Design review of a helical minibinder against a halobacterial RSAM target protein

The target was an RSAM target protein of the CGCGG family from Halobacteria, or possibly one domain of it: MSHAHDDTPSVTDEIHDNSWSANLEGPEHAEDRELVVAQAREAVEKTTVGNHVNLVTHEAHGHPETYLYDPLRERFGERVDLTYVDQCGCGGYVVRARVSE

The starting design was a minibinder of 83 residues: SNAASRRMVREAKEFISAKAQNMIREGLLSNERIDKWYSFMSSNIDEIARTEEERSALMAHLDQIRLILKSQLKELQALGLAN

Predicted structure:
Amino acid sequence: MSHAHDDTPSVTDEIHDNSWSANLEGPEHAEDRELVVAQAREAVEKTTVGNHVNLVTHEAHGHPETYLYDPLRERFGERVDLTYVDQCGCGGYVVRARVSE
Amino acid sequence: SNAASRRMVREAKEFISAKAQNMIREGLLSNERIDKWYSFMSSNIDEIARTEEERSALMAHLDQIRLILKSQLKELQALGLAN
């Protein structure tokens, strides 16, 4: 029995009143793109206005523009600004999500 | 605030270290990958550090981890496990 989002591991236990980076390229992310999307959403939710979170996504899923931007824009609308930053030497793609009112 | 600054610095150091460990764990260690990781982390520090004190602390950590990665790569090369 599986539960969408009900048993999803949390990416952070804290509300971040600072800019930070979320690691979404662990072994658990490699075969679970839905986990990447769910934890990216959580990371943005837990970032306070005026700050950003760098979403470092697993290379296995390709460029995050193809699967991550639409869900984030659907959930947050104009309150989030997404900018592709670069690919990390570790293999991950980096998207900066800046949170505004 | 001072507490938010300390948390940011701690989390950024942990992130730098975690991505370096991932490179080792995934067998991605190479001079090219280390250079890309360093460039990304250096740029990220420029974006998140609010004071020279924060920037200096993060850069010192980044440089320390880079030396560890280079030493690890050299060891793998000596064992014939990397080019």

The site spanned several of the target's strands and the loops beside them. It offered nonpolar surface at Val56, Val94 and the Cys88-Gly89-Cys90 segment, polar side chains at Ser21, Asn23 and Asn54, and charges at Glu25 and Arg96. The binder faced it with two helices, the first carrying Glu11, Phe15 and Lys19, and the second Arg33, Phe40, Asn44, Glu47 and Ile48. All structures and binding outcomes described here were predicted by a model, and none was measured.

The first variant changed tryptophan 37 to phenylalanine and phenylalanine 40 to leucine, both in helix 2, and far outperformed the start in silico. Phe37 only grazed the target's Cys88 and Gly89, as the tryptophan had. Leu40 still rested against target Cys88 but lacked the old ring's contact with Val94. Smaller side chains may have let the helix sit more comfortably, though the contacts did not explain the gain or credit either replacement. Both were carried forward in the running best.

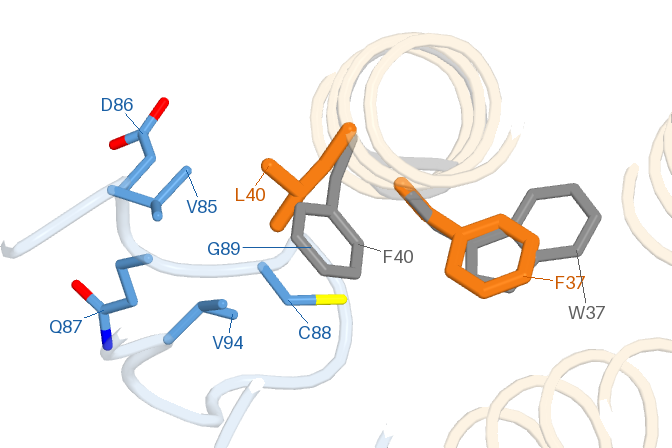
Tryptophan 37 to phenylalanine and phenylalanine 40 to leucine near target Cys88, Gly89 and Val94, with old side chains gray, new ones orange and target residues blue. In every panel, a dashed line is a polar contact in that particular model; the text follows the consensus of the predictions, so the two can differ.

Changing leucine 40 to threonine and methionine 41 to alanine was predicted to destabilize the complex greatly. Leu40 had lain against target Cys88 and Met41 had brushed it. Neither new residue held a steady contact, and the binder took a different pose. This part of helix 2 probably needed more nonpolar bulk than the pair supplied.

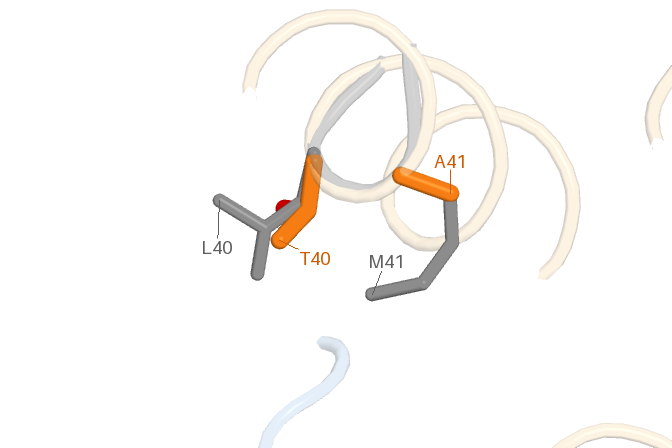
Leucine 40 to threonine and methionine 41 to alanine, with the old binder laid onto the new pose.

A variant combining glutamate 11 to proline with isoleucine 48 to valine underperformed the running best by a wide margin in silico. Glu11 had sat near the like-charged target Glu14, and Ile48 had leaned on target Ser19 and Trp20. Both positions lost steady contact. Proline may have disrupted helix 1, and valine may have been too short, but their effects could not be separated.

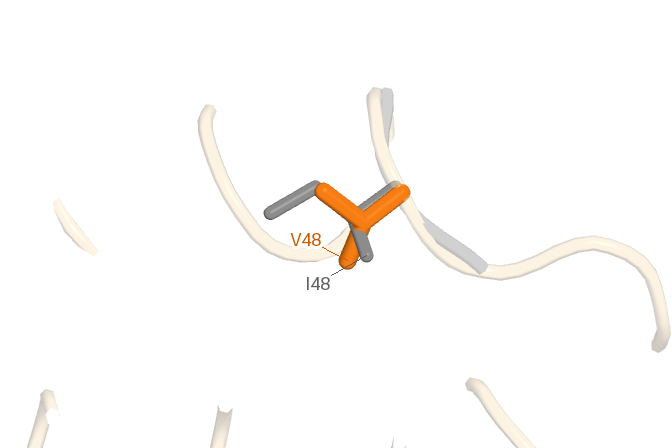
Isoleucine 48 to valine, with the old binder superimposed on the new pose.

The single replacement of asparagine 44 to tyrosine, in helix 2, was predicted to be strongly destabilizing. Asn44 had lightly touched the target's Ser21 and Asn54. The tyrosine pressed against Ser21 and hydrogen-bonded to it, while binder Glu47 gained hydrogen bonds to target His52 and Asn54. These added contacts did not account for the loss, although the ring may have been an awkward fit so close to the strands.

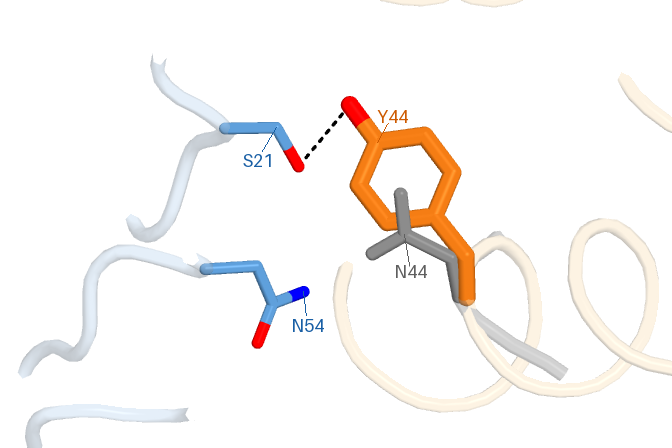
Asparagine 44 to tyrosine beside target Ser21 and Asn54.

One turn along the helix, glutamate 47 to tryptophan underperformed in silico. A salt bridge to target Arg96 gave way to packing against His52 and Arg96, and binder Leu40 reached target Val94. The extra packing apparently did not repay the loss of the charge pair, and Glu47 stayed.

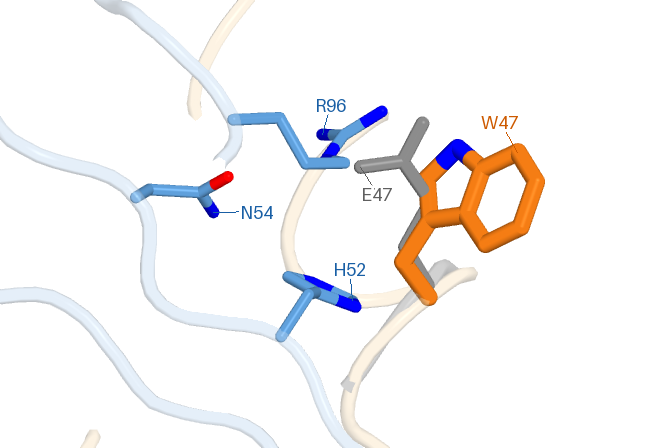
Glutamate 47 to tryptophan with target His52, Asn54 and Arg96.

Glutamate 11 to leucine, together with leucine 40 to alanine, was predicted to destabilize the complex severely. The binder could no longer be placed with confidence, so its new contacts were unknown. Any relief of repulsion from target Glu14 may have been outweighed by removing the leucine that covered target Cys88, though neither replacement was tested alone.

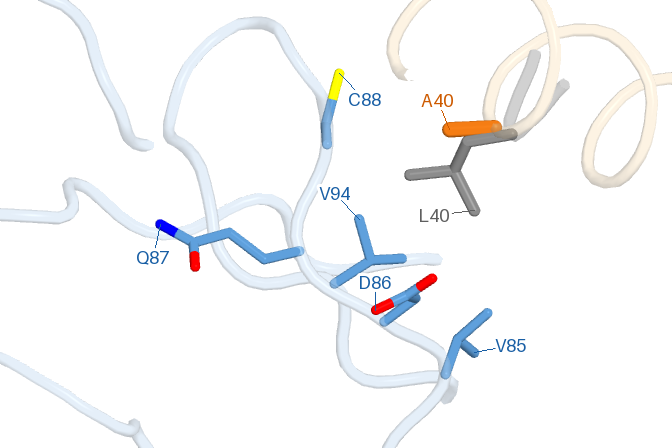
Leucine 40 to alanine near target Val85 through Cys88 and Val94.

In helix 1, glutamate 11 to lysine and phenylalanine 15 to asparagine fell far below the running best in silico. Phe15 had lain across the target's Ser21, Asn23 and Val56, and the variant had no reliable pose. Lysine could in principle have attracted target Glu14, which made the loss of the broad aromatic surface the likelier cause.

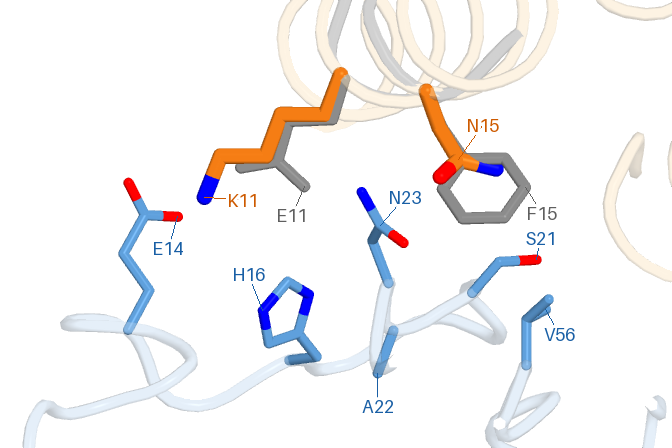
Glutamate 11 to lysine and phenylalanine 15 to asparagine, laid onto the earlier pose near target Glu14, His16, Ser21, Asn23 and Val56.

A large predicted destabilization followed the change of methionine 23 to tyrosine and glutamate 47 to aspartate. Met23, in helix 1, had nestled against target Gly89 and Cys90, while Glu47 had paired with target Arg96. The variant's placement was too uncertain to read. Tyrosine might have crowded the loop, or the shorter aspartate might have kept the charge without the necessary reach.

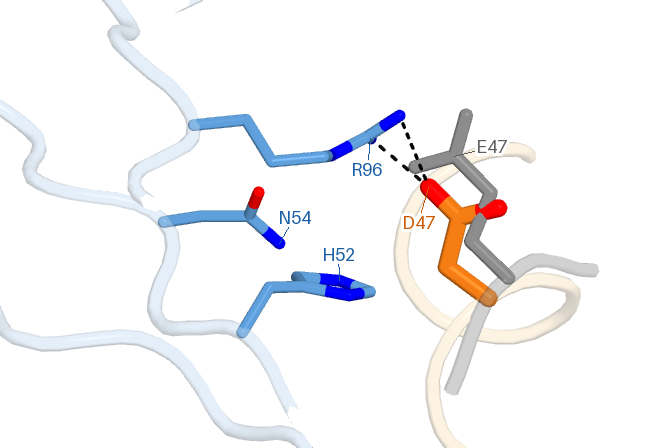
Glutamate 47 to aspartate with target His52, Asn54 and Arg96.

The variant with lysine 19 to glutamate and lysine 36 to threonine underperformed heavily in silico. On helix 1, Lys19 had formed a hydrogen bond to target Asn23 and a salt bridge to Glu25. On helix 2, Lys36 had paired with target Asp86 and rested on Gly89. No dependable pose emerged, plausibly because both charge pairs were removed and a new acid was set opposite Glu25.

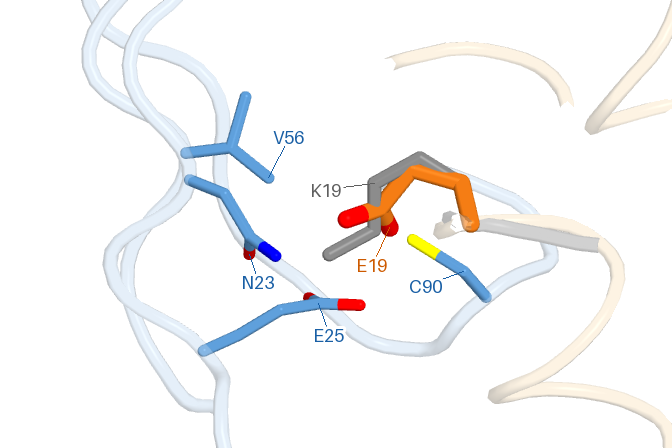
Lysine 19 to glutamate, laid onto the earlier pose near target Asn23, Glu25, Val56 and Cys90.

Changing asparagine 22 to alanine in helix 1 and methionine 41 to arginine in helix 2 was predicted to destabilize the complex. The old contacts were faint, Asn22 with target Glu25 and Cys90, and Met41 with target Cys88. The binder shifted to another pose, in which Ala22 had no steady partner and Arg41 skimmed target Gly89. Such marginal contacts offered little explanation, and the running best was unchanged.

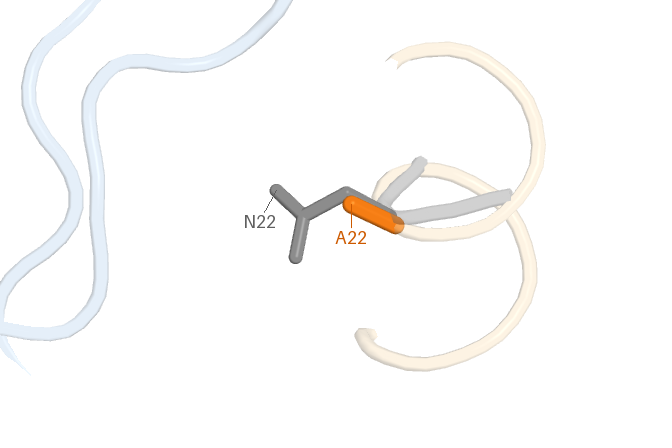
Asparagine 22 to alanine, with the old binder laid onto the new pose.

Methionine 23 to valine, paired with phenylalanine 37 to threonine, outperformed the running best in silico. Where Phe37 had only grazed the target, Thr37 fitted against Cys88 and hydrogen-bonded to the backbone of Gly89 and Cys90. Val23 gave up the methionine's contact with Gly89 but kept Cys90, which binder Leu28 now also reached. A small side chain with a hydroxyl probably suited the exposed backbone of this loop, although the gain belonged to the pair. Both replacements joined the running best.

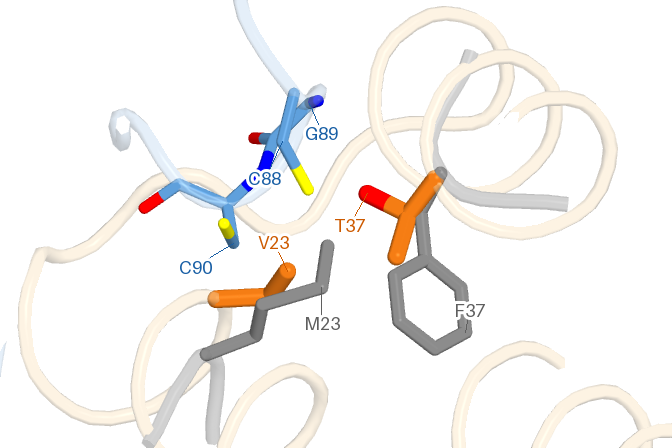
Methionine 23 to valine and phenylalanine 37 to threonine around target Cys88, Gly89 and Cys90.

On that background, methionine 41 to valine and glutamate 47 to leucine were predicted to destabilize the complex sharply. Met41 had made only a glancing contact with target Cys88, but Glu47 by then held hydrogen bonds to target His52 and Asn54 as well as the salt bridge to Arg96. Leucine could supply none of these polar interactions, a likely reason why the model found no convincing placement.

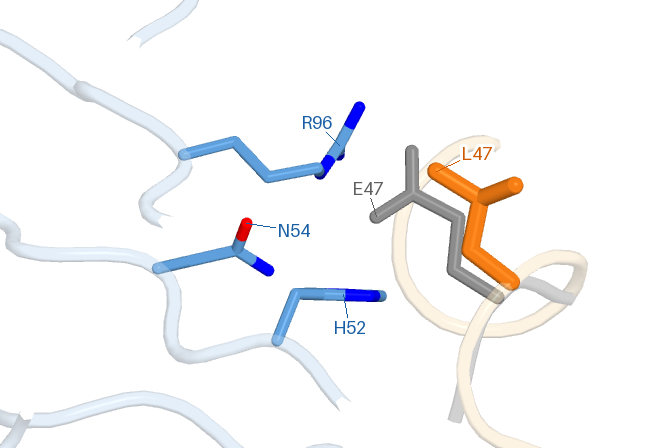
Glutamate 47 to leucine beside target His52, Asn54 and Arg96.

Tested alone, glutamate 47 to arginine greatly underperformed in silico. It removed the carboxylate that had engaged the target's His52, Asn54 and Arg96, and left the pose unresolved. Repulsion between the two arginines was a reasonable inference. Every departure from glutamate fitted a preference for both its negative charge and its length.

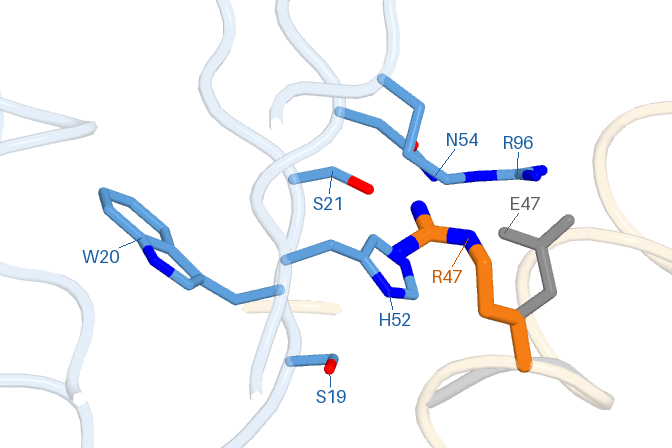
Glutamate 47 to arginine, laid onto the earlier pose near target Ser21, His52, Asn54 and Arg96.

The replacement of asparagine 22 to lysine was predicted to stabilize the complex. In the running best, Asn22 had lain against target Glu25 and hydrogen-bonded to its side chain and backbone. Lysine kept the packing, formed salt bridges with target Glu25 and Glu59, and hydrogen-bonded to the backbone of Cys90. A long, positive side chain seemed well matched to this acidic patch, even though binder Glu26 now lay near the like-charged Glu59. Lys22 was carried forward.

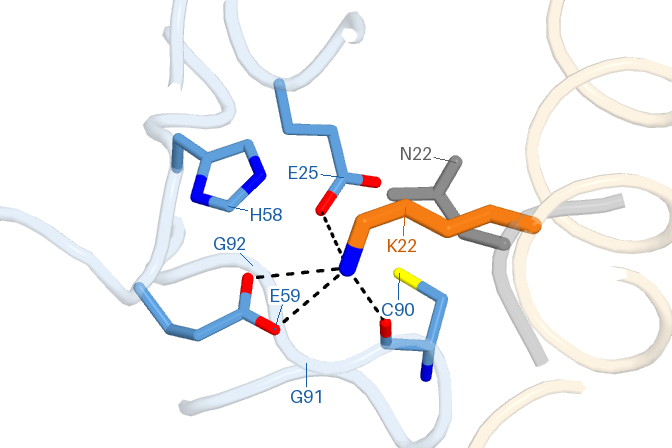
Asparagine 22 to lysine among target Glu25, His58, Glu59 and Cys90.

Lysine 19 to leucine with lysine 22 to glycine performed far worse in silico than the running best. Both lysines had formed salt bridges with target Glu25, with Lys19 also bonding to target Asn23 and Lys22 to Glu59. Without them the binder had no trustworthy pose. Lost charge pairing was the probable cause, and glycine may also have loosened helix 1.

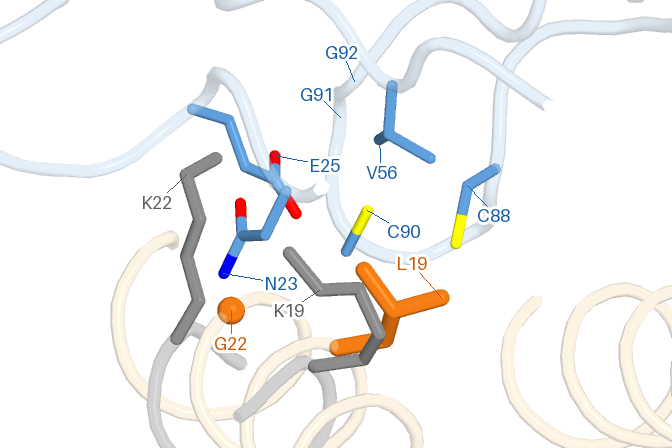
Lysine 19 to leucine and lysine 22 to glycine near target Asn23, Glu25, Val56 and Cys90.

By itself, phenylalanine 15 to leucine was predicted to destabilize the complex markedly, by a large margin. The ring had covered target Ser21, Asn23 and Val56, and the leucine variant could not be positioned reliably. Since leucine is also nonpolar and favors helices, the ring's size and flat shape probably mattered, in keeping with the earlier variant that put asparagine here.

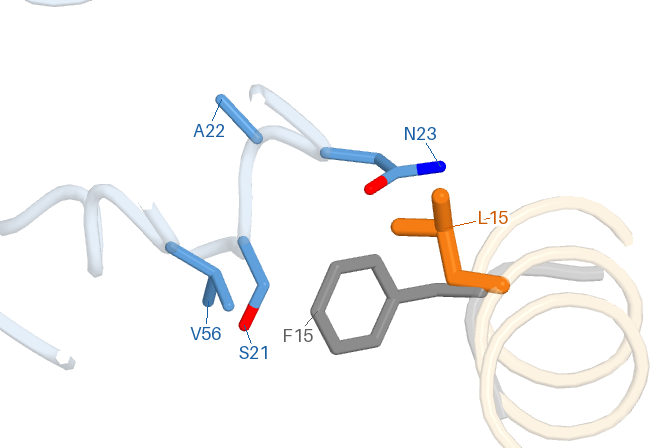
Phenylalanine 15 to leucine, laid onto the earlier pose beside target Ser21, Ala22, Asn23 and Val56.

Combining glutamate 11 to valine with lysine 19 to glutamine gave a variant that underperformed by a wide margin in silico. Val11 exchanged a hydrogen bond to target His16 for packing against it. Gln19 hydrogen-bonded to target Glu25 but lacked the lysine's salt bridge, its bond to Asn23 and its packing against Glu25 and Cys90. Binder Arg10 gained a salt bridge to target Glu14, and binder Phe15 reached target Ala22, without making up the difference. The loss of Lys19 was a plausible cause, though it was never changed alone.

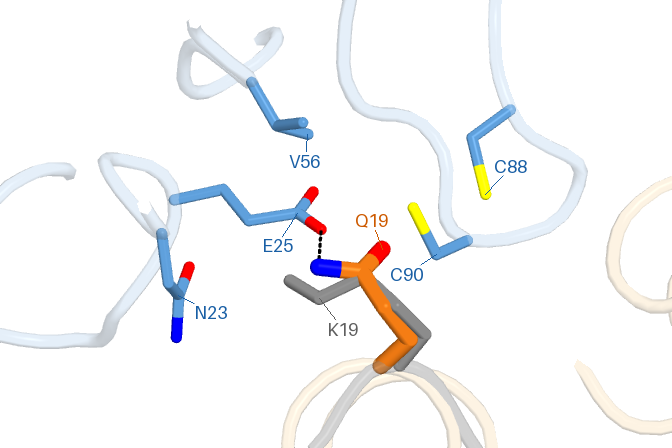
Lysine 19 to glutamine with target Asn23, Glu25, Val56, Cys88 and Cys90.

The best design overall differed from the start by asparagine 22 to lysine, methionine 23 to valine, tryptophan 37 to threonine and phenylalanine 40 to leucine. It far outperformed the start in silico, and its interface was predicted with confidence.

Its sequence was: SNAASRRMVREAKEFISAKAQKVIREGLLSNERIDKTYSLMSSNIDEIARTEEERSALMAHLDQIRLILKSQLKELQALGLAN

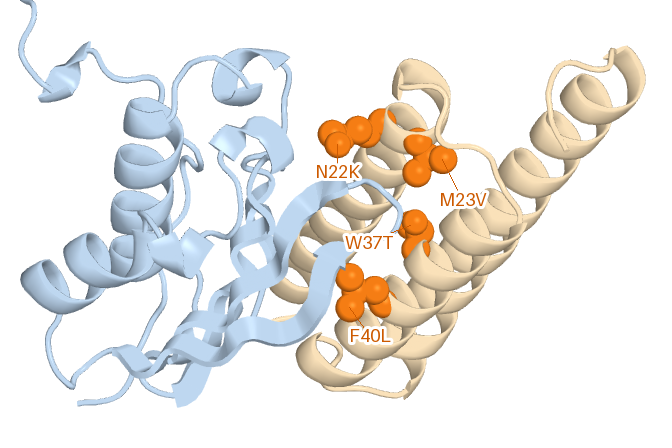
The whole final complex, with the target pale blue, the binder pale orange and the side chains that differ from the start as orange spheres.

On helix 1, the predictions favored an aromatic ring at position 15 over the target's Ser21, Asn23 and Val56, and lysines at 19 and 22 facing the acidic patch around target Glu25. On helix 2, they favored glutamate at 47 against target His52, Asn54 and Arg96, and a compact polar residue at 44. Single replacements supported the choices at 15, 22, 44 and 47, while the rest depended on paired changes. Around the target's Cys88 to Cys90, the preferred arrangement was valine at 23, threonine at 37 to bond with the backbone, and a medium-sized nonpolar residue at 40, with binder Lys36 pairing with target Asp86.

The predictions disfavored giving up the ring at 15, removing or reversing the matched charges, putting tyrosine at 44, and combinations that trimmed position 40 below leucine or put proline or glycine into helix 1. Added contacts alone were a poor guide, since several variants gained them and still underperformed in silico.